The target was the PilT protein domain protein from Cyanobacteriota, possibly represented here by a single domain.

Target sequence: MRVLLDTNIILDFALERHSFYSNTIQVFSFIYQKQIEGYLSASTFSDLYYIIRKDKGRASALSLLNRIVTFCQVATVDSTTINIALTANFRDFEDAIQYSAAVLNHLDAIITRNPRDFPVATPRIITPEELIQELTNTL

Starting minibinder sequence: QSEKEKEFLDFLIRPIIKLLEDAIKKGDKKQAGPLFKVLDRLAEHTTDEDIREEVKKIKEAVEEFLSQ

Here is the predicted structure of the unmutated complex.
């Protein structure tokens, strides 16, 4: 299963966000074990860097992002991605870009804490809890 | 295998050990179960002796905790 990780999933991991950190650690563990293929939208990296840098400093932010791209792939964002996102009519334009990148890269799901941010029938919109239950209950 | 793979594995294992320790202290069996399953699978890949010893200790503690 090839999945796009929403920006907040990455931030939960990077910033060790208390209520969510357990879930995102397990998601990255599934990626390490190659049970799923993790993707990040190319569009999210600028926001990730600035947010993580404010909390952990420049060197730590770059080190963490470098670690993430060792095991996750980057979903391409080009002019076609942007054109689709501009017409998708999402509440949050950044979410529209992530959705468009997932579609154009033929990803199977988007992993997000907030499924209402992705008001689409396809790809699958899955919470971290639902993904964990799906992968651990079939084991 | 690679130094980057080892670093990432250690980066995952260490927080899971802490989360399991906290779950035991809080008596939270519901959180401990899934975390223990994930740790058990990851531990198959570590070659670091210090991490192996930490994993062995937490596994024993978790197994005792879950059996209560």
């Amino acid at each position: 299963m090839r999945v796009l990780l929403d920006t907040n999933i990455i931030l939960d991991f990077a910033l060790e966000r208390h209520s969510f950190y357990s879930n995102t650690i397990q998601v990255f563990s599934f990626i390490y074990q190659k049970q799923i293929e993790g993707y990040l939208s190319a569009s999210t990296f600028s926001d990730l860097y600035y947010i993580i840098r404010k909390d952990k400093g420049r060197a730590s932010a770059l080190s963490l992002l470098n670690r993430i791209v060792t095991f996750c792939q980057v979903a391409t964002v080009d002019s076609t991605t942007i054109n689709i996102a501009l017409t998708a009519n999402f509440r949050d334009f950044e979410d529209a870009i992530q959705y468009s990148a997932a579609v154009l890269n033929h990803l199977d799901a988007i992993i997000t804490r907030n499924p209402r941010d992705f008001p689409v029938a396809t790809p699958r919109i899955i919470t971290p809890e639902e993904l964990i239950q799906e992968l651990t209950n079939t084991l | 295998q690679s130094e980057k793979e080892k670093e990432f594995l250690d980066f995952l294992i260490r927080p899971i050990i802490k989360l399991l320790e906290d779950a035991i202290k809080k008596g939270d069996k519901k959180q401990a179960g899934p975390l223990f399953k994930v740790l058990d699978r990851l531990a198959e890949h570590t070659t670091d002796e210090d991490i192996r010893e930490e994993v062995k200790k937490i596994k024993e503690a978790v197994e005792e905790f879950l059996s209560q």

All structures and binding changes below were predicted by computation, not observed in experiments.

## Mutant 1: E5R+F8M+L12D+P15I

All four replacements lay in the binder's first helix. E5 had touched target F71, F8 had lain against target F28, Y32, R67 and F71, L12 against target F13, F28 and Y32, and P15 against target Y21 and I25. In the prediction, the mutant looked like a large step backward from the starting design.

It could not be placed reliably on the target. Burying an aspartate among aromatic rings at position 12 was a plausible cause, although no replacement was isolated.

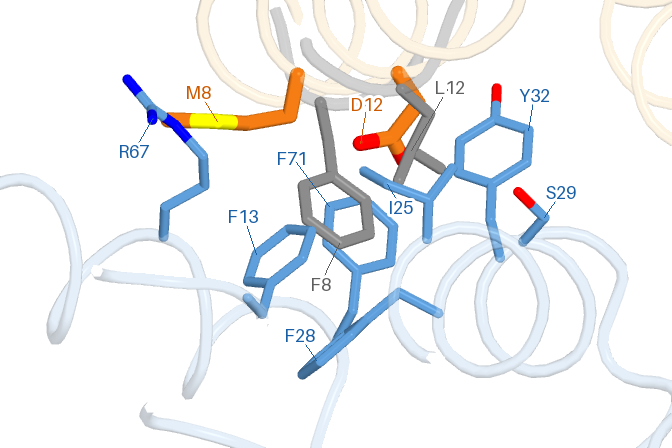
F8M and L12D laid onto the earlier pose near target F13, F28, Y32 and F71, with old side chains gray, new ones orange and target residues blue. Dashes in these pictures mark polar contacts in a single prediction; the text goes by what most predictions agree on, which may be fewer bonds.

## Mutant 2: L9D+I16V+L35Y+V38N

In the binder's first helix, L9 had contacted target Y32 and I16 target I25. In the second, L35 and V38 had met target Q26, with V38 also reaching target F30. Predicted target binding was diminished.

No dependable complex emerged. Exchanging nonpolar side chains for aspartate and asparagine may have weakened the packing of both helices, and the tyrosine may have fitted poorly.

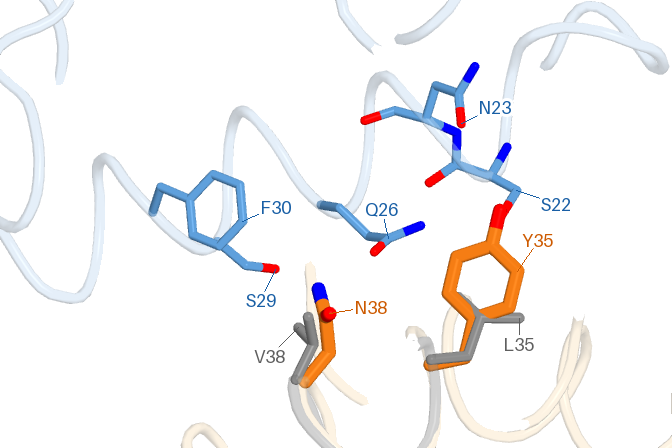
V38N and L35Y laid onto the earlier pose near target S22, Q26 and F30.

## Mutant 3: I16V+K37R+R41Q+L42M

Binder I16 had rested on target I25. In the second helix, K37 had grazed target T136, R41 had met target L139, and L42 had lain against target S29, Y32 and Q33. The computed verdict was detrimental.

The binding position became uncertain. The replacements were fairly conservative, and the contacts did not identify a cause.

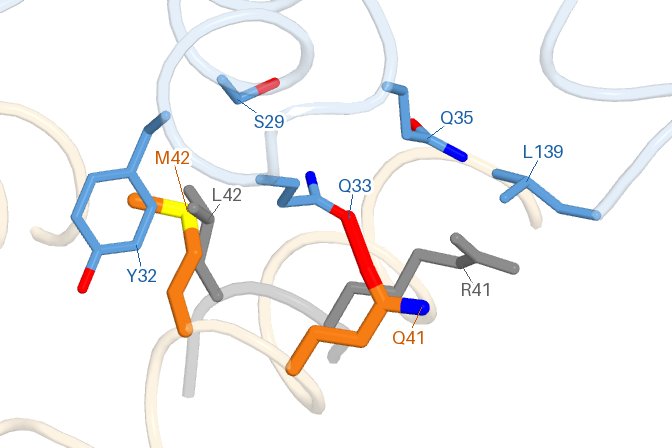
L42M and R41Q beside target S29, Y32, Q33 and L139.

## Mutant 4: F11R+I16A+L35A+R41Q

Binder F11 had lain against target F13 and R67, while I16, L35 and R41 had touched target I25, Q26 and L139, respectively. The predicted outcome for target engagement was a large loss.

The model found no convincing arrangement. Arginine at position 11 would trade an aromatic ring for a positive charge near target R67, and the alanines would remove nonpolar surface; either could have contributed.

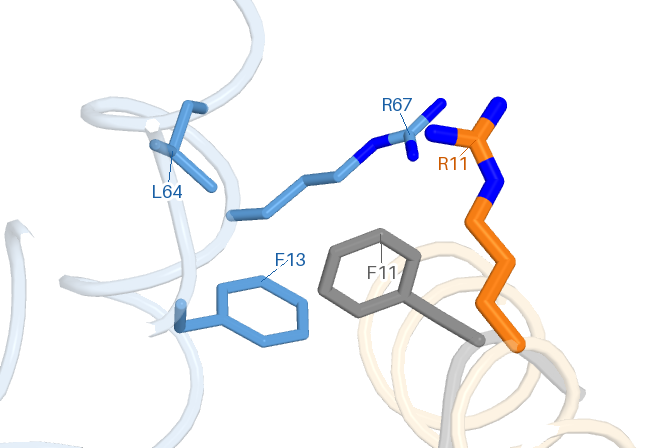
F11R beside target F13, L64 and R67.

## Mutant 5: V38T+L42K

These binder residues sat one turn apart in the second helix, V38 facing target Q26 and F30, and L42 facing target S29, Y32 and Q33. The modelled mutant looked like a major setback.

Its placement was unresolved. Both replacements added polarity to a nonpolar stripe, and a lysine partly buried against the target helix may have been especially costly.

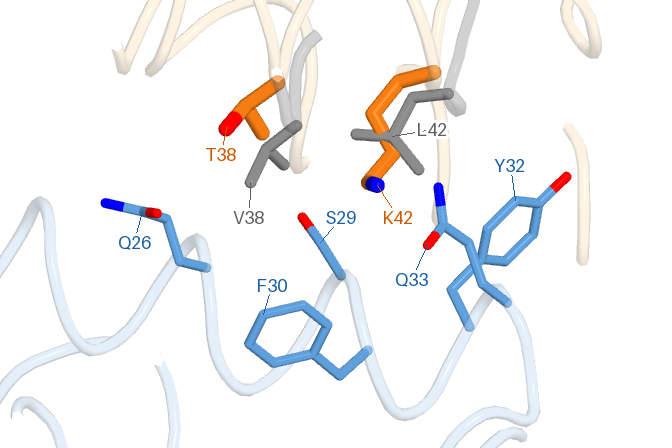
L42K and V38T beside target Q26, S29, F30, Y32 and Q33.

## Mutant 6: P15F+L35I

Binder P15 had contacted target Y21 and I25, and binder L35 target Q26. Predicted binding was preserved, and the starting design remained the running best.

The binder shifted, bringing F15 against target F13 and E16 and I35 against target Y21. Binder E5 gained a salt bridge with target K34, and binder L19 moved from target S22 to E16 and Y21. Binder F8 lost target R67, and binder L12 lost target Y32. The gains and losses apparently offset each other.

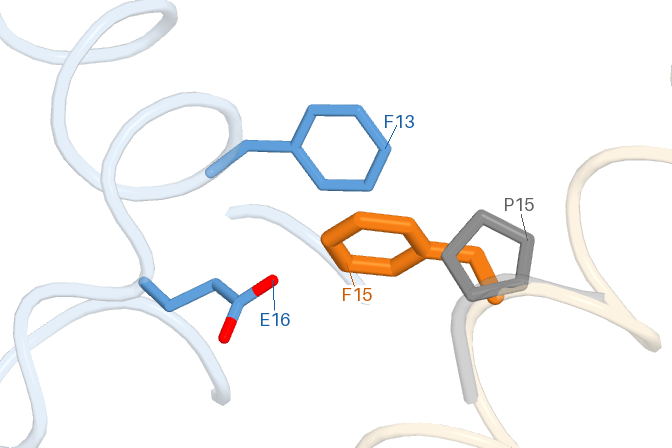
P15F beside target F13 and E16, with the old binder laid onto the new pose.

## Mutant 7: L9F+L12W

Both binder leucines had touched target Y32, and L12 had also reached target F13 and F28. The prediction judged the pair strongly detrimental.

No trustworthy pose was obtained. Although aromatic side chains can suit an aromatic surface, these probably needed more room than was available, particularly tryptophan at the central position 12.

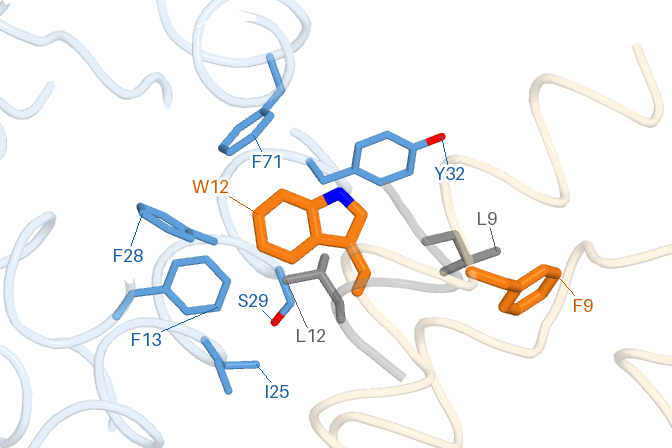
L12W and L9F beside target F13, F28, Y32 and F71.

## Mutant 8: K18R

K18, in the binder's first helix, had made no persistent contact with the target. The computed outcome was essentially no change, and the replacement was not retained.

R18 likewise found no lasting partner. Keeping the same charge at the edge of the interface presumably altered little.

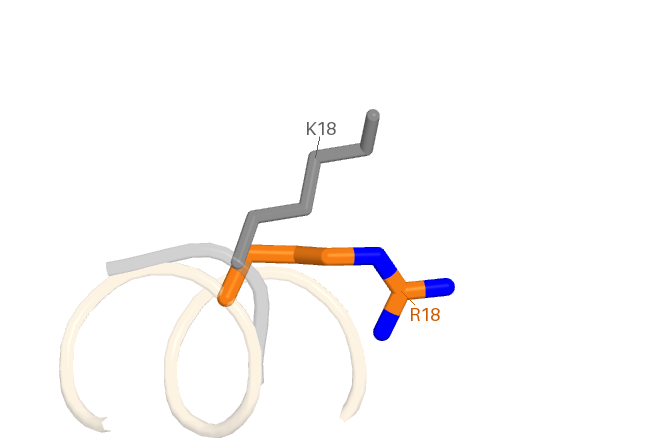
K18R, with no target residue close enough to be drawn.

## Mutant 9: F11M+L19S

Binder F11 had contacted target F13 and R67, and L19, two turns along the helix, target S22. In the model, this mutant looked like a step backward.

The complex was poorly defined. Methionine lacks the flat ring that can pair with phenylalanine or arginine, and serine offers little nonpolar surface, so either replacement could have loosened the first helix.

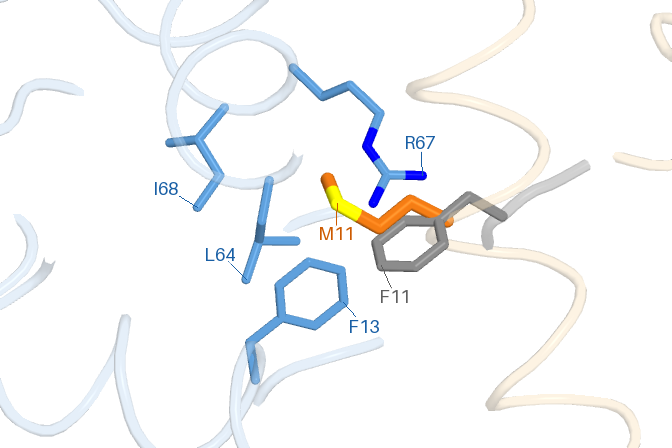
F11M beside target F13, L64, R67 and I68.

## Mutant 10: R41Q

R41, in the binder's second helix, had rested against L139 at the target's C-terminus. Predicted binding was maintained, leaving the running best unchanged.

Q41 lay against target Q33 instead, apparently exchanging one peripheral contact for a comparable one. This suggested that R41Q had not, by itself, caused the losses in mutants 3 and 4.

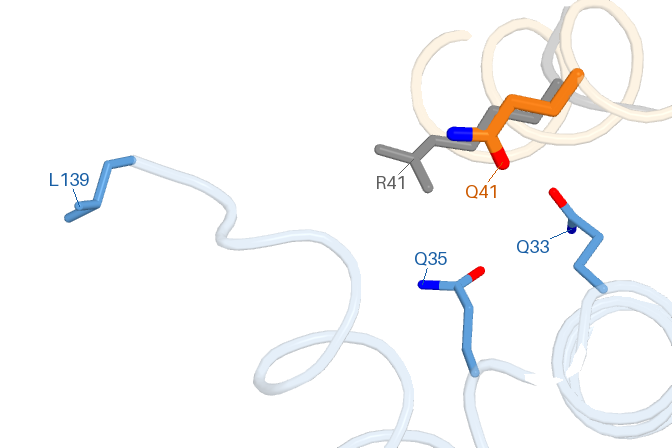
R41Q beside target Q33, Q35 and L139.

## Mutant 11: L35V+H45I

In the binder's second helix, L35 had touched target Q26 and H45 target Y32. The modelled effect was detrimental.

The mutant had no well-supported pose. Valine shortened one side chain and isoleucine removed the other's ring, and both favor helices only modestly. Their separate effects were unknown.

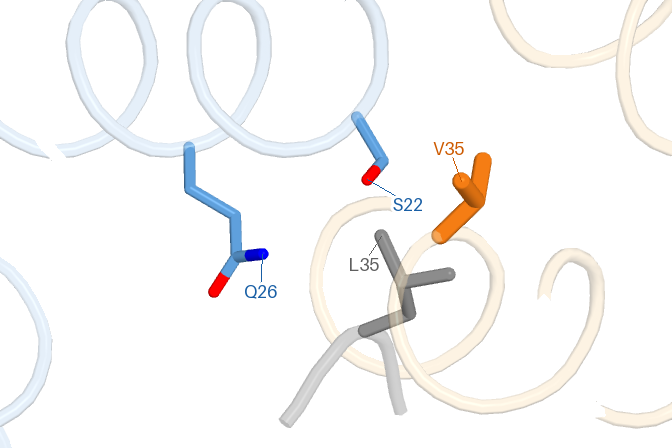
L35V beside target S22 and Q26.

## Mutant 12: L42Y

Binder L42 had sat against S29, Y32 and Q33 of one target helix. The predicted outcome for engagement was a severe loss.

This single replacement left the complex without a reliable pose, possibly because tyrosine was too bulky. Together with the methionine and lysine in mutants 3 and 5, it suggested a site that closely fitted leucine's shape.

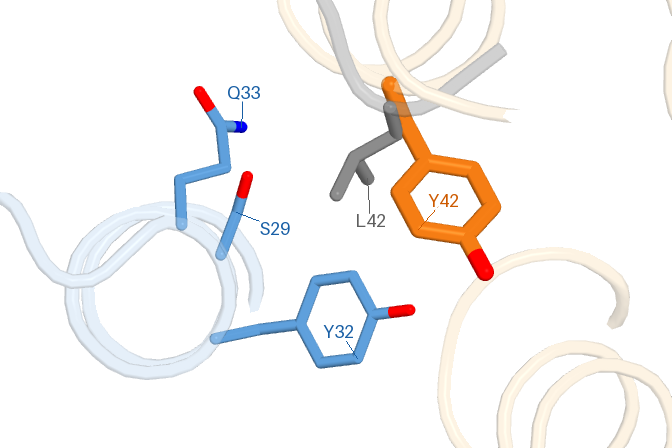
L42Y beside target S29, Y32 and Q33.

## Mutant 13: I16T

I16, in the binder's first helix, had contacted target I25. By prediction, the mutant looked like a tie with the running best and was not kept.

T16 only brushed target I25, and binder L42 lost its contact with target Q33. Position 16 therefore seemed to tolerate a smaller, more polar side chain, making I16V a less likely cause of the losses in mutants 2 and 3.

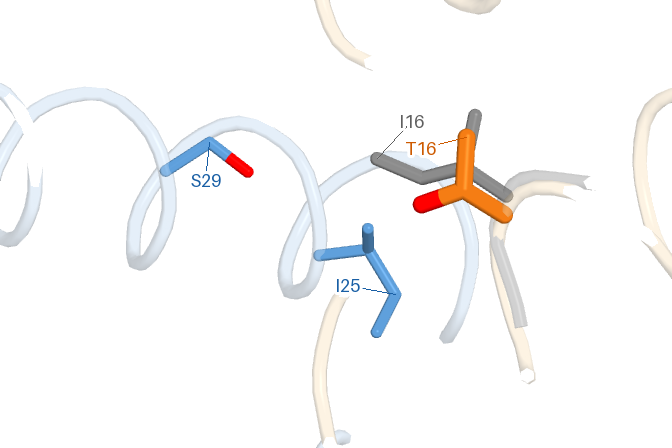
I16T beside target I25 and S29.

## Mutant 14: L9V+K18R+P34Q+R41Q

Binder L9 had touched target Y32, and K18 had lacked a stable partner. In the second helix, P34 had skimmed target Q26 and R41 had met target L139. Predicted binding was enhanced, and all four replacements entered the running best.

V9 kept target Y32, R18 remained unpartnered, and Q41 met target Q33. Binder Q34 lightly touched target Q26, I132 and Q133. Because K18R and R41Q had each been neutral, the gain may have come from the smaller valine, from removing a helix proline, or from the combination.

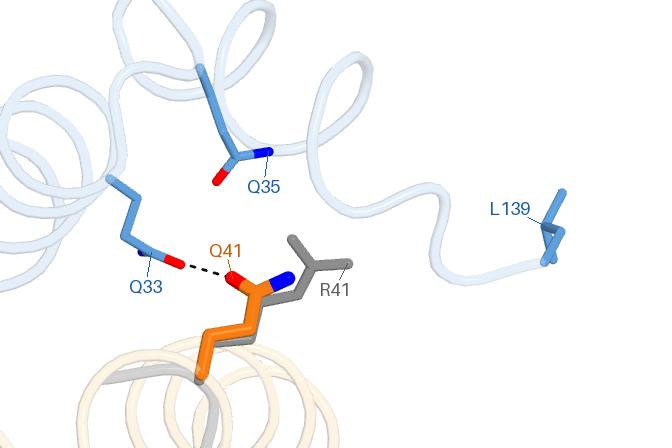
R41Q beside target Q33, Q35 and L139.

## Mutant 15: F8Q

In the running best, binder F8 had lain against target Y32, R67 and F71. The computed verdict was strongly beneficial, and this mutant became the running best.

Q8 stayed against target Y32 and F71 and formed a hydrogen bond to the backbone of target T70. Binder K4 bonded to that backbone too, and binder Q1 to target Y32. Binder E5 left target F71 for a salt bridge with target K34. Glutamine probably suited this site because its methylene groups could meet the rings while its amide satisfied a polar group that phenylalanine could not.

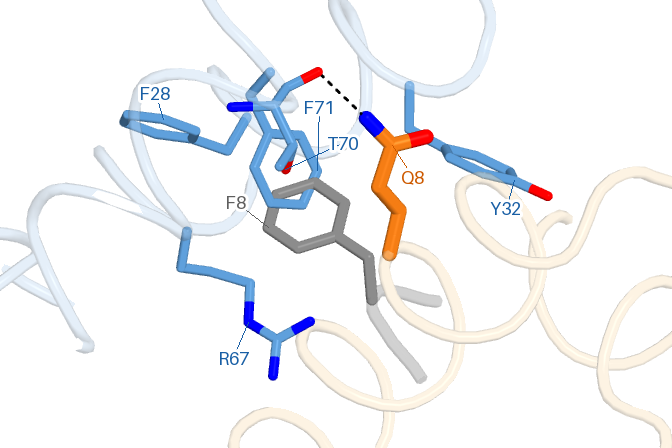
F8Q beside target F28, Y32, R67, T70 and F71.

## Mutant 16: L35Y

Binder L35 had by then made only glancing contact with target S22 and Q26. The predicted outcome was a large loss relative to the running best.

Y35 lay against target S22 and formed a hydrogen bond with it, but binder L19 lost target Y21. The ring may have disturbed the seating of the first helix, at a cost the new bond did not repay. Isoleucine had been tolerated here in mutant 6.

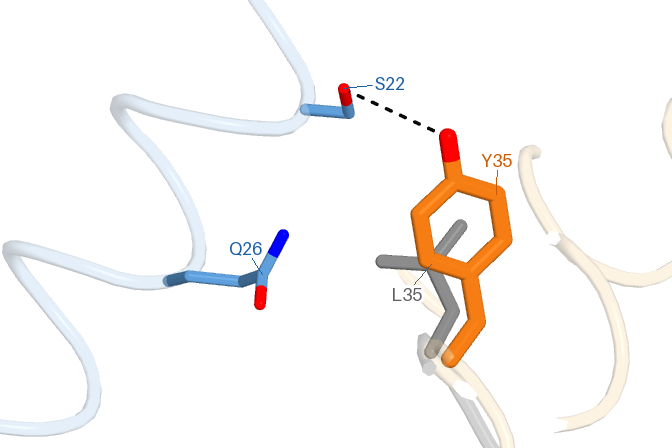
L35Y beside target S22 and Q26.

## Mutant 17: E5R+P15A

Binder E5 had formed a salt bridge with target K34, and binder P15 had touched target Y21 and I25. In the prediction, the mutant looked like an improvement, and both replacements were carried forward.

R5 lay against target Y32 and hydrogen-bonded to its backbone, despite the like charge of nearby target K34. A15 kept the proline's partners, and binder L12 and L19 gained target I25. Binder Q1 lost its bond to target Y32, and binder F11 lost target F71. Alanine may have allowed a more regular, closely seated helix, but neither replacement was tested alone.

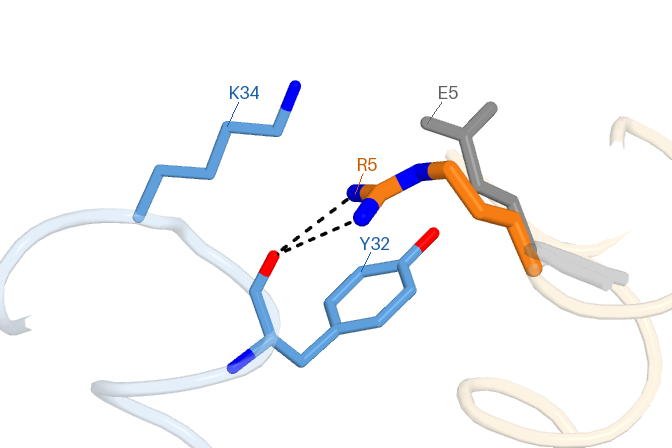
E5R beside target Y32 and K34.

## Mutant 18: F11I+Q41Y

Binder F11 had rested on target F13 and R67, while binder Q41 had contacted and hydrogen-bonded to target Q33. Predicted binding was sharply diminished, and neither replacement was kept.

No credible pose remained. Every mutant lacking F11 had fared worse, consistent with a need for its ring, but each carried other replacements. Here, losing the glutamine's hydrogen bond could also have mattered.

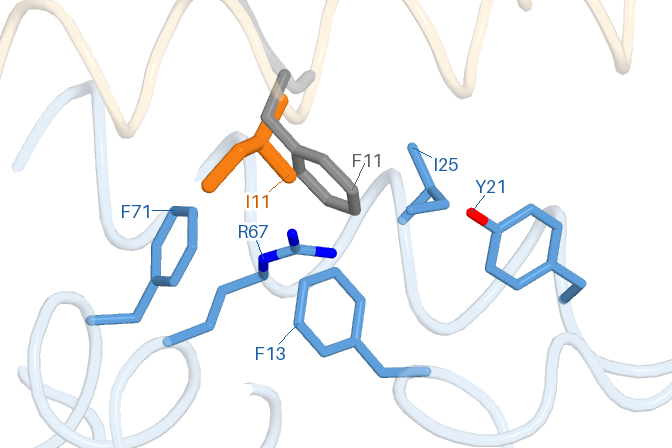
F11I beside target F13, Y21, I25, R67 and F71.

## Overall best design

The best design was mutant 17, which carried E5R+F8Q+L9V+P15A+K18R+P34Q+R41Q and was predicted to bind far better than the start.

Final sequence: QSEKRKEQVDFLIRAIIRLLEDAIKKGDKKQAGQLFKVLDQLAEHTTDEDIREEVKKIKEAVEEFLSQ

Its interface was modelled with confidence. It included a salt bridge from binder R18 to target E16 and a hydrogen bond from binder Q31 to target S22.

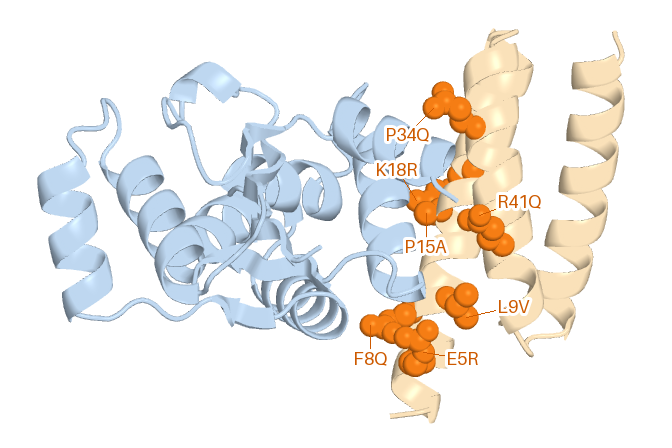
The final complex, with the target pale blue, the binder pale orange and side chains differing from the start shown as orange spheres.

## What the predictions favored

The predictions favored a nonpolar center with hydrogen bonds at its edges. In the binder's first helix, L12 covered target I25, F28, S29, Y32 and F71, F11 met target F13 and R67, and A15 and L19 lay against target Y21 and I25. A medium aliphatic side chain at 12 and an aromatic ring at 11 appeared preferable, although both were only varied in combinations. The clearest single gain came from glutamine at 8, which bonded to target T70 while retaining contact with target Y32 and F71. Binder R5 and V9 also met target Y32.

In the second helix, the predictions favored leucine at 42 against target Y32 and Q33, with aliphatic side chains at 35 and 38 near target Q26. Binder positions 16, 18 and 41 tolerated threonine, arginine and glutamine, respectively, and both gains involving multiple replacements included the removal of a helix proline.

The predictions argued most directly against tyrosine at binder positions 35 and 42. With less certainty, they disfavored charges at 9, 11, 12 and 42, and large rings at 9 and 12.